# Designing a minibinder against a Bacteroidota response regulator

The target was a response regulator from Bacteroidota, possibly a single domain of it.

Target sequence: MNKNAPILIIEDDIDDQKFLQEIFIKLNYLNELVFLNDGEEAIEYLMQMKKVPFLIISDLNMPKINGIELRARVKENQAINIKCVPYILFSTTVAKNYIDDAYTMGIQGYFKKPIDPVELMAILKTIIEYWKFSYAPGMYM

Starting binder: GKFSPEQKEKLRRLIYTSKVLAKESAEAGNPKAAAFFERLRELAKKALDGDPEGFFEGFSESEAKDVFKDSNYRPAALILKELLEVPKDPQ

A model of the two together, with the target as the first chain:
């Protein structure tokens, strides 16, 4: 069962990575956390991975390759087989055009980064619990 | 240093919240608030890196009061208040 497979976190800010790691320790899931610093590192990891991830959580607001561009590149890359992996975007921006573009690229959720860090933990728990109860082809390889 | 593990956790929360508020304030056309939250974030990072005195000395309470009139910023204001209530003066 793939429900304990790695959770990929695509986040370019090392301080935000450390904060997310702290949150995931408190959430106490068995999934390995894999932090990827940018879109190029993410593509390289996904091309070389031996295990299909359980969940991908990515920032939208990243330099060079933003989260929507990254999703597009991953979707078009024939060497990457994650079509059934939930792909979630977090952003400080809730503009309609960004949301529309993101869903055109086939994401499974677009979330605003909350101001309150307690709310961030609650949102992450909700996302993970939802997908742990769901059934998808990639989760049962 | 001077901060307890609990206070260090609050500093990490403040770093996160300040980053979000800096971006939101800039997008809303409020460069004064954006600059304040960028500076607050940098001070909190330095405090975690072993300079807690720089956090207290580099922080303007009057500037914070002015910025925090906006209730949207309340989560950061609460964290900051808890950090500032640490006894700094043996008076």
């Amino acid at each position: 069962m793939n429900k304990n497979a790695p959770i990929l976190i695509i986040e370019d800010d090392i301080d935000d990575q450390k904060f997310l790691q702290e949150i995931f320790i408190k959430l106490n899931y068995l999934n390995e956390l894999v932090f990827l610093n940018d879109g190029e590192e993410a593509i390289e990891y996904l091309m070389q991975m031996k295990k299909v991830p359980f969940l991908i959580i990515s920032d939208l607001n990243m330099p060079k390759i933003n989260g929507i561009e990254l999703r597009a590149r991953v979707k078009e890359n024939q060497a990457i087989n994650i079509k059934c992996v939930p792909y979630i975007l977090f952003s400080t921006t809730v503009a309609k055009n960004y949301i529309d573009d993101a869903y055109t690229m086939g994401i499974q959720g677009y979330f605003k980064k909350p101001i309150d860090p307690v709310e961030l933990m609650a949102i992450l728990k909700t996302i993970i619990e939802y997908w742990k109860f769901s059934y998808a082809p990639g989760m049962y390889m | 240093g001077k901060f307890s593990p609990e206070q260090k956790e609050k500093l990490r929360r403040l770093i996160y919240t300040s980053k979000v508020l800096a971006k939101e304030s800039a997008e809303a056309g409020n460069p004064k608030a954006a600059a304040f939250f960028e500076r607050l974030r940098e001070l909190a990072k330095k405090a975690l890196d072993g300079d807690p005195e720089g956090f207290f000395e580099g922080f303007s309470e009057s500037e914070a009061k002015d910025v925090f009139k906006d209730s949207n910023y309340r989560p950061a204001a609460l964290i900051l208040k808890e950090l500032l209530e640490v006894p700094k003066d043996p008076q």

All structures and binding effects described here come from computation, not measurement.

## Around the target's Phe19 and Ile115

The first variant changed Tyr16 to Ile and Val20 to Glu in the binder's helix 1. Tyr16 lay against target Phe19, Pro117 and Leu120 and hydrogen-bonded to the backbone of Pro114, while Val20 rested on target Ile115. Our calculations indicated that the pair strongly disfavored complex formation relative to the starting design, which remained the reference. No reliable binding arrangement emerged. Losing the ring or placing a carboxylate against a hydrophobic surface could each have been responsible.

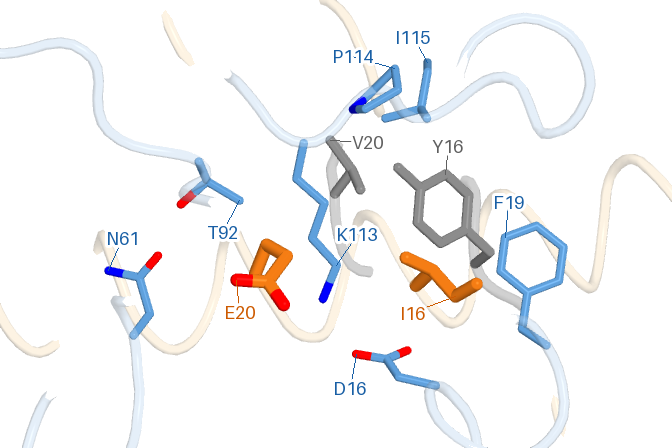
Tyr16 to Ile and Val20 to Glu near target Phe19, Pro114 and Ile115, with old side chains gray, new ones orange and target residues blue. Here and below, any dashes link polar atoms that lie close in one sampled model; the text goes by what most predictions agree on, which may be fewer bonds.

Next came Arg12 to Lys in helix 1 and Arg41 to Lys in helix 2, whose arginines formed salt bridges with target Glu22 and Asp13, respectively. Our model estimated that the edits diminished binding. Lys12 kept its bridge and also touched target Phe19, but Lys41 made no lasting contact. Lysine is shorter and offers fewer hydrogen-bonding geometries, which may have mattered at either site.

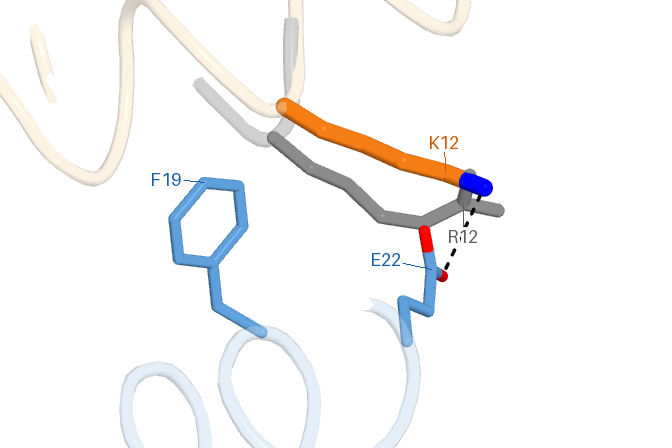
Arg12 to Lys beside target Phe19 and Glu22.

Leu21 to Ala shortened a helix 1 side chain that leaned on target Ile115. Should this edit be adopted, the prediction ran, the target would be held more tightly, and the variant became the reference. Ala21 only grazed Ile115, but binder Val20, Tyr73 and Ile79 now reached target Lys113, Ile115 and Pro117, respectively. Removing bulk may have let the surrounding surface settle closer.

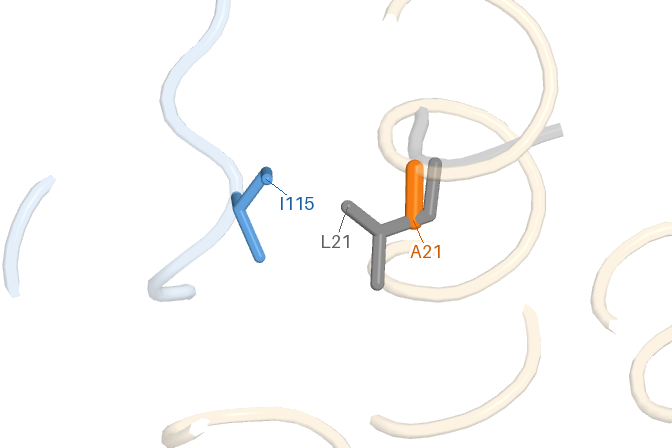
Leu21 to Ala beside target Ile115.

Glu24 to Ile, a helical turn further along, replaced a residue that touched target Ile115 and formed a salt bridge with Lys112. This variant was predicted to bind about as strongly as the reference and was not kept. The bridge disappeared, Ile24 hardly reached Ile115, and the new contacts of binder Val20 and Tyr73 lapsed. The contacts do not explain why these losses cost so little.

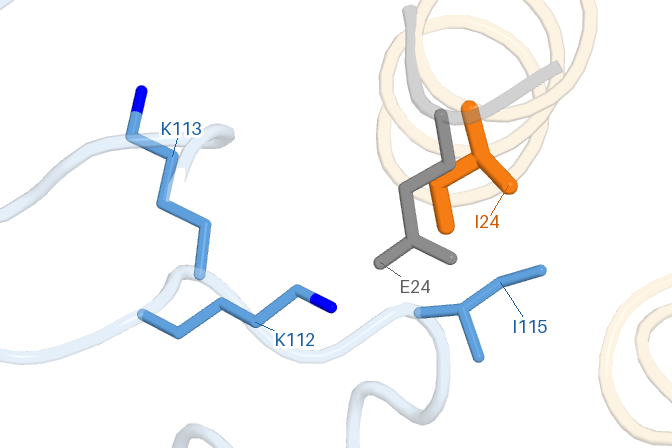
Glu24 to Ile near target Lys112, Lys113 and Ile115.

Tyr16 to Arg was paired with Ala21 to Pro. The tyrosine sat among target Phe19, Pro114, Pro117 and Leu120, and the alanine just brushed Ile115. Our calculations indicated that complex formation was heavily disfavored, and the binder could not be placed with confidence. Arginine would bring charge into a nonpolar patch, and proline tends to break a helix, so either was a plausible cause.

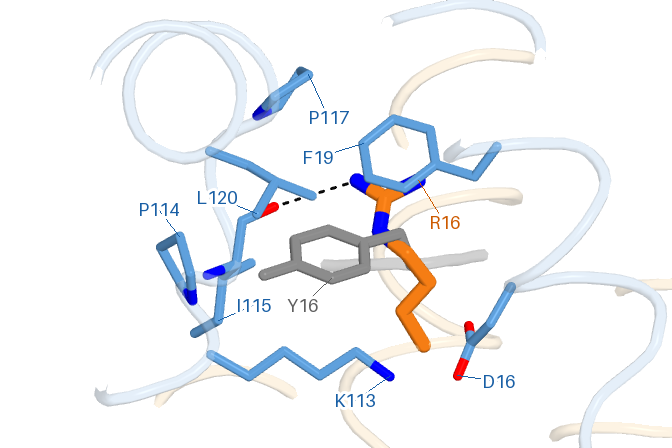
Tyr16 to Arg among target Phe19, Pro114, Pro117 and Leu120.

Another variant combined Tyr16 to Glu, at the same patch, with Glu27 to Lys, replacing a helix 1 residue hydrogen-bonded to target Thr93. Our model estimated that binding was greatly diminished, again without a dependable structure. Glutamate could hardly cover the patch as a ring did. Tyr16 was the common thread in the variants that lost their placement, although it had never been edited alone.

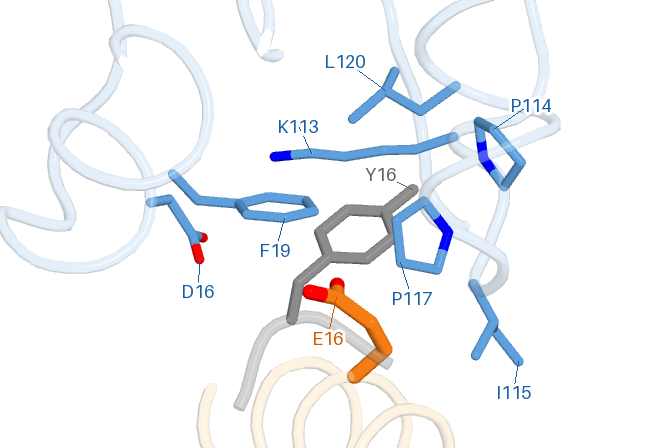
Tyr16 to Glu among target Phe19, Pro114, Pro117 and Leu120.

## The charged and polar contacts of helix 1

Arg12 to Glu and Glu27 to Arg reversed the charges of the binder residues that engaged target Glu22 and Thr93. With both adopted, the target was predicted to be held far more weakly. Arg27 found a hydrogen bond to the backbone of target Thr92, whereas Glu12 faced the negative charge of Glu22. Turning a salt bridge into a repulsion seemed the likelier cause.

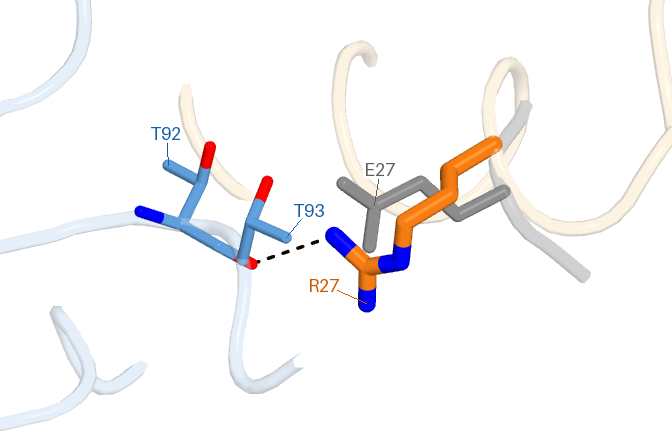
Glu27 to Arg beside target Thr92 and Thr93.

Ile15 to Arg altered a hydrophobic side chain lying against target Asp15. The variant was predicted to bind more strongly, and it became the reference. Arg15 kept that contact and formed salt bridges with target Asp13, Asp15 and Asp16, while binder Arg12 gained contact with target Lys18 and Phe19. A long, positive side chain apparently complemented this acidic cluster as isoleucine could not.

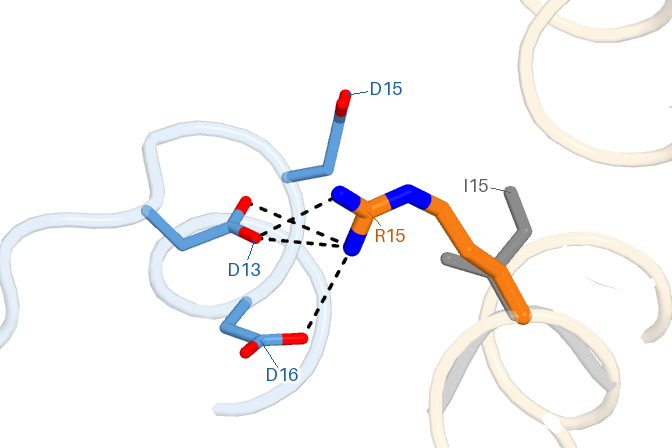
Ile15 to Arg beside target Asp13, Asp15 and Asp16.

Glu27 to Gln removed the charge from the binder's hydrogen-bond partner for target Thr93. Our calculations indicated that the edit was essentially neutral toward complex formation, and the reference stood. Gln27 made a hydrogen bond to the same threonine, suggesting that this contact did not need a negative charge.

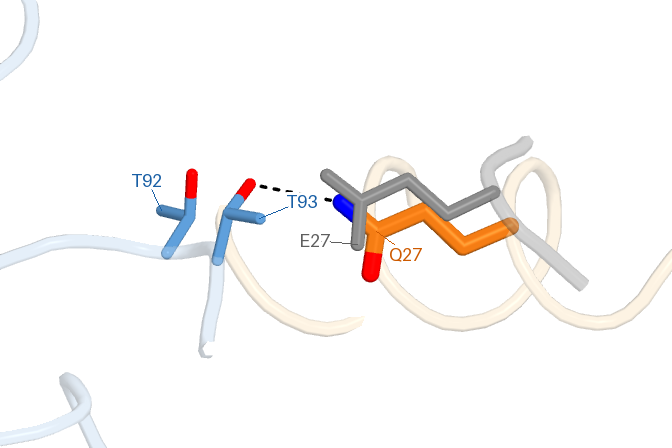
Glu27 to Gln beside target Thr92 and Thr93.

Arg12 to Lys returned, now with Asn72 to Gln in helix 5. Arg12 lay along target Lys18 and Phe19 and bridged to Glu22, while Asn72 only skimmed Ile115. Our model estimated that the pair diminished binding. Lys12 retained Phe19 and Glu22 but lost Lys18, and Gln72 stayed marginal. Both variants containing Lys12 had now fallen behind, hinting at a preference for arginine without isolating it.

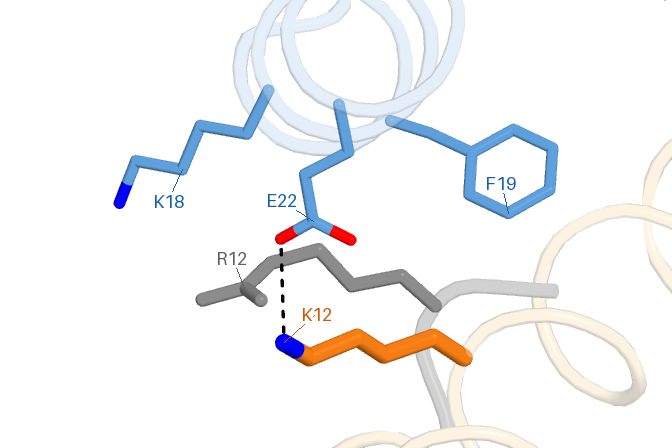
Arg12 to Lys near target Lys18, Phe19 and Glu22.

Lys19 to Arg was tried with Glu27 to Gln. The lysine formed salt bridges with target Asp13 and Asp16, and the glutamate bonded to Thr93. Were these edits adopted, the target would be expected to be held more weakly. Gln27 kept its bond and had been neutral alone, which pointed to Arg19. That arginine extended its bridges to target Glu11 and Asp12 but also approached the positive Lys113. Repulsion, or the cost of burying a larger charged group, may have outweighed the added bridges.

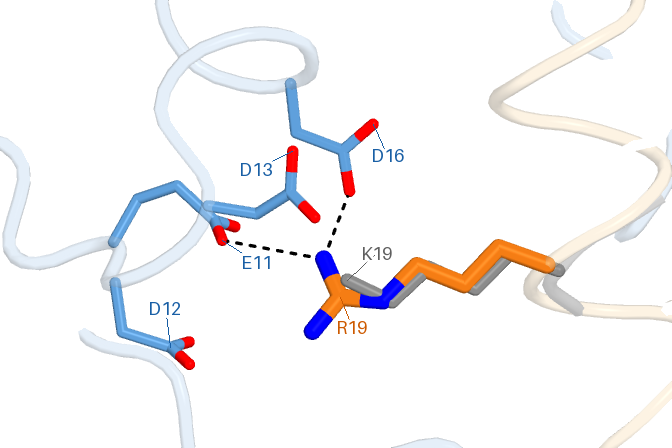
Lys19 to Arg among target Glu11, Asp12, Asp13 and Asp16.

## The binder's tail and the face opposite target Ile115

Pro90 to Ser fell in the binder's C-terminal loop, where the proline had no persistent contact with the target. The variant was expected to bind about as strongly as the reference and was set aside. Ser90 stayed clear of the target too, presumably leaving the edit little to influence.

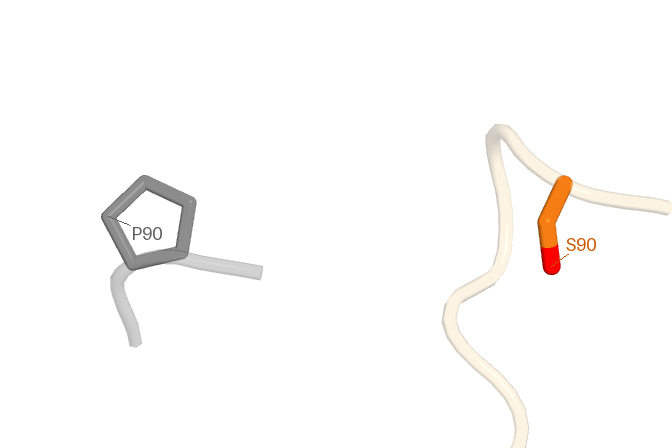
Pro90 to Ser, with the old binder superposed on the new pose and no target residue near enough to draw.

Val20 to Ile came with Glu27 to Arg. The valine rested on target Lys113 and Ile115, and the glutamate bonded to Thr93. Our calculations indicated that the pair was roughly neutral toward complex formation, so neither edit was kept. Ile20 touched the same residues, and Arg27 hydrogen-bonded to Thr93 and the Thr92 backbone. Position 27 thus appeared to tolerate either charge, strengthening the case against Glu12 in the earlier double reversal.

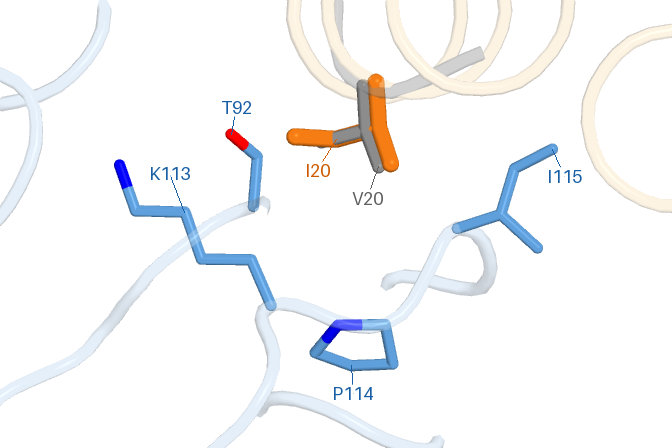
Val20 to Ile near target Thr92, Lys113 and Ile115.

Thr17 to Tyr enlarged a helix 1 residue that nestled against target Ile115 and hydrogen-bonded to its backbone. Our model estimated that the edit sharply diminished binding. Tyr17 still touched Ile115 but lost the hydrogen bond, and binder Arg12 lost contact with target Lys18. The ring was probably too large for this close approach and carried its hydroxyl beyond the backbone.

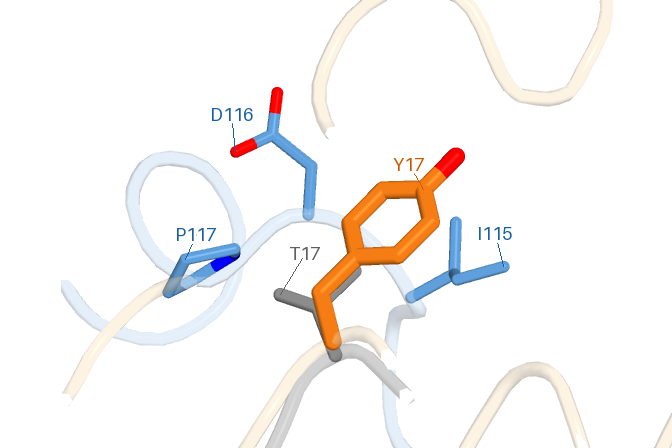
Thr17 to Tyr beside target Ile115, Asp116 and Pro117.

Thr17 to Ser was then combined with Glu24 to Ile. Both old residues touched target Ile115, with Thr17 bonded to its backbone and Glu24 also bridged to Lys112. With these edits the target was predicted to be held more tightly, and the variant became the reference. Ser17 preserved the backbone bond, Ile24 gave up the bridge but lay against Ile115, and binder Ala21 now met Ile115 properly. A smaller residue at 17 may have let the helix sit closer. Ile24 alone had been neutral, but on an earlier reference, so the credit could not be firmly divided.

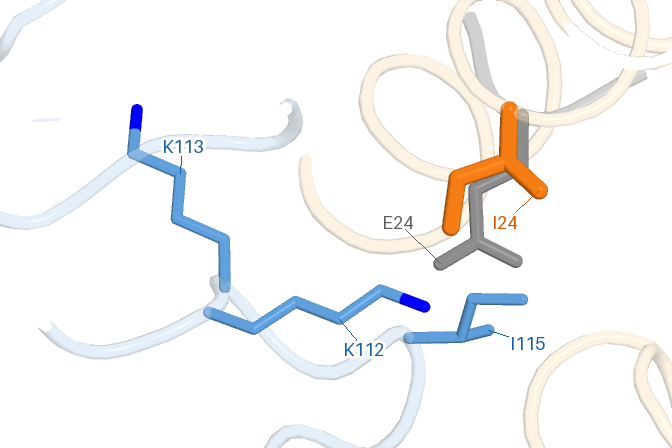
Glu24 to Ile with target Lys112, Lys113 and Ile115.

## Around the target's Phe19 and Pro117

Arg13 to Gln in helix 1 was paired with Asn72 to Arg in helix 5. Arg13 lay across target Phe19 and Pro117, and Asn72 made only glancing contact with Ile115. The variant was predicted to bind more strongly and took over as the reference. Both new residues made much the same contacts, but the salt bridges shifted. Binder Lys19 exchanged target Asp13 for Glu11, Arg41 picked up target Asp13, and Arg15 released target Asp16. Removing a positive charge that had earlier sat near target Lys26 might have helped, though the contacts did not clearly explain the gain.

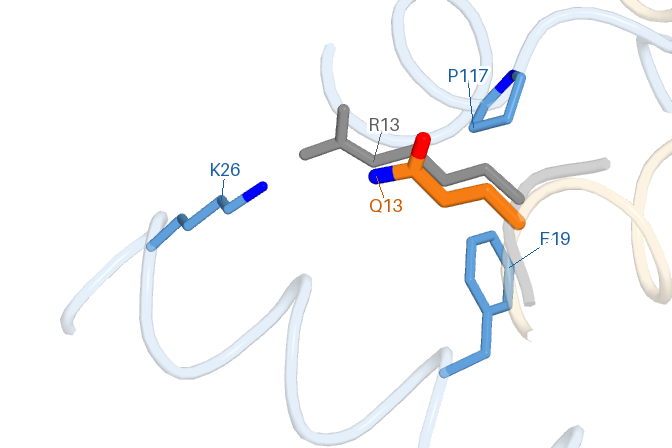
Arg13 to Gln near target Phe19, Lys26 and Pro117.

Tyr16 to Phe was combined with Leu48 to Asn in helix 2. Tyr16 touched target Phe19, Lys113, Pro117 and Leu120 and bonded to the Pro114 backbone, while Leu48 rested against target Asp15. Our calculations indicated that the pair disfavored complex formation, and the reference was retained. Phe16 kept the ring contacts but lacked the hydrogen bond, and Asn48 drew away from the target. Either loss could have mattered. Unlike the nonaromatic replacements at 16, this variant kept a defined placement, consistent with the ring acting as an anchor.

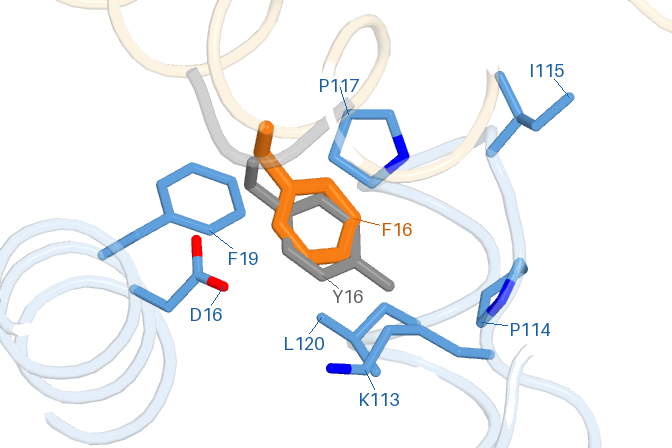
Tyr16 to Phe among target Phe19, Lys113, Pro114, Pro117 and Leu120.

## The whole interface

The best design carried Arg13 to Gln, Ile15 to Arg, Thr17 to Ser, Leu21 to Ala, Glu24 to Ile and Asn72 to Arg. It was predicted to bind far better than the starting design, with a confidently modelled interface.

Final binder: GKFSPEQKEKLRQLRYSSKVAAKISAEAGNPKAAAFFERLRELAKKALDGDPEGFFEGFSESEAKDVFKDSRYRPAALILKELLEVPKDPQ

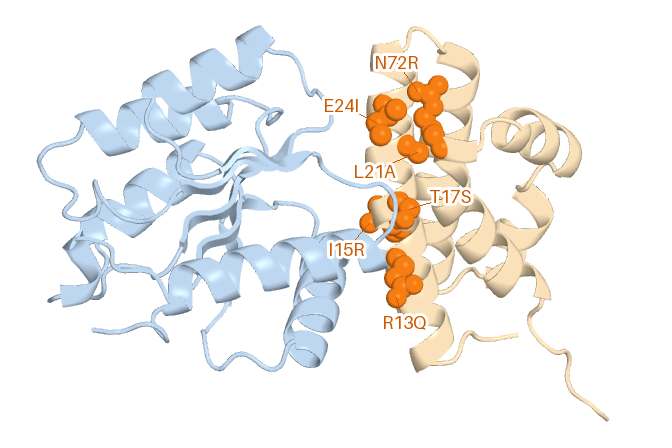
The final complex, with the target pale blue, the binder pale orange and side chains that differ from the start as orange spheres.

The predictions favored a binder that engaged this target mainly through helix 1, with tyrosine at 16 covering target Phe19, Pro117 and Leu120 and bonding to the Pro114 backbone. Opposite target Ile115, they favored a small hydroxyl-bearing residue at binder position 17, alanine at 21, and valine or isoleucine at 20, with Ile24 alongside and Tyr73 and Pro75 supporting from helix 5.

Around that core, they favored positive charge facing the target's acids: binder Arg12 at target Glu22, and binder Arg15, Lys19, Arg41 and Lys45 at the cluster of target Glu11, Asp13, Asp15 and Asp16. Glutamine served at binder position 13, and position 27 accepted hydrogen-bonding side chains of varied charge.

The clearest thing to avoid was a bulky ring at binder position 17. Variants with a nonaromatic residue at 16, an acid or lysine at 12, or arginine at 19 were also predicted to bind more weakly, although each carried a second edit.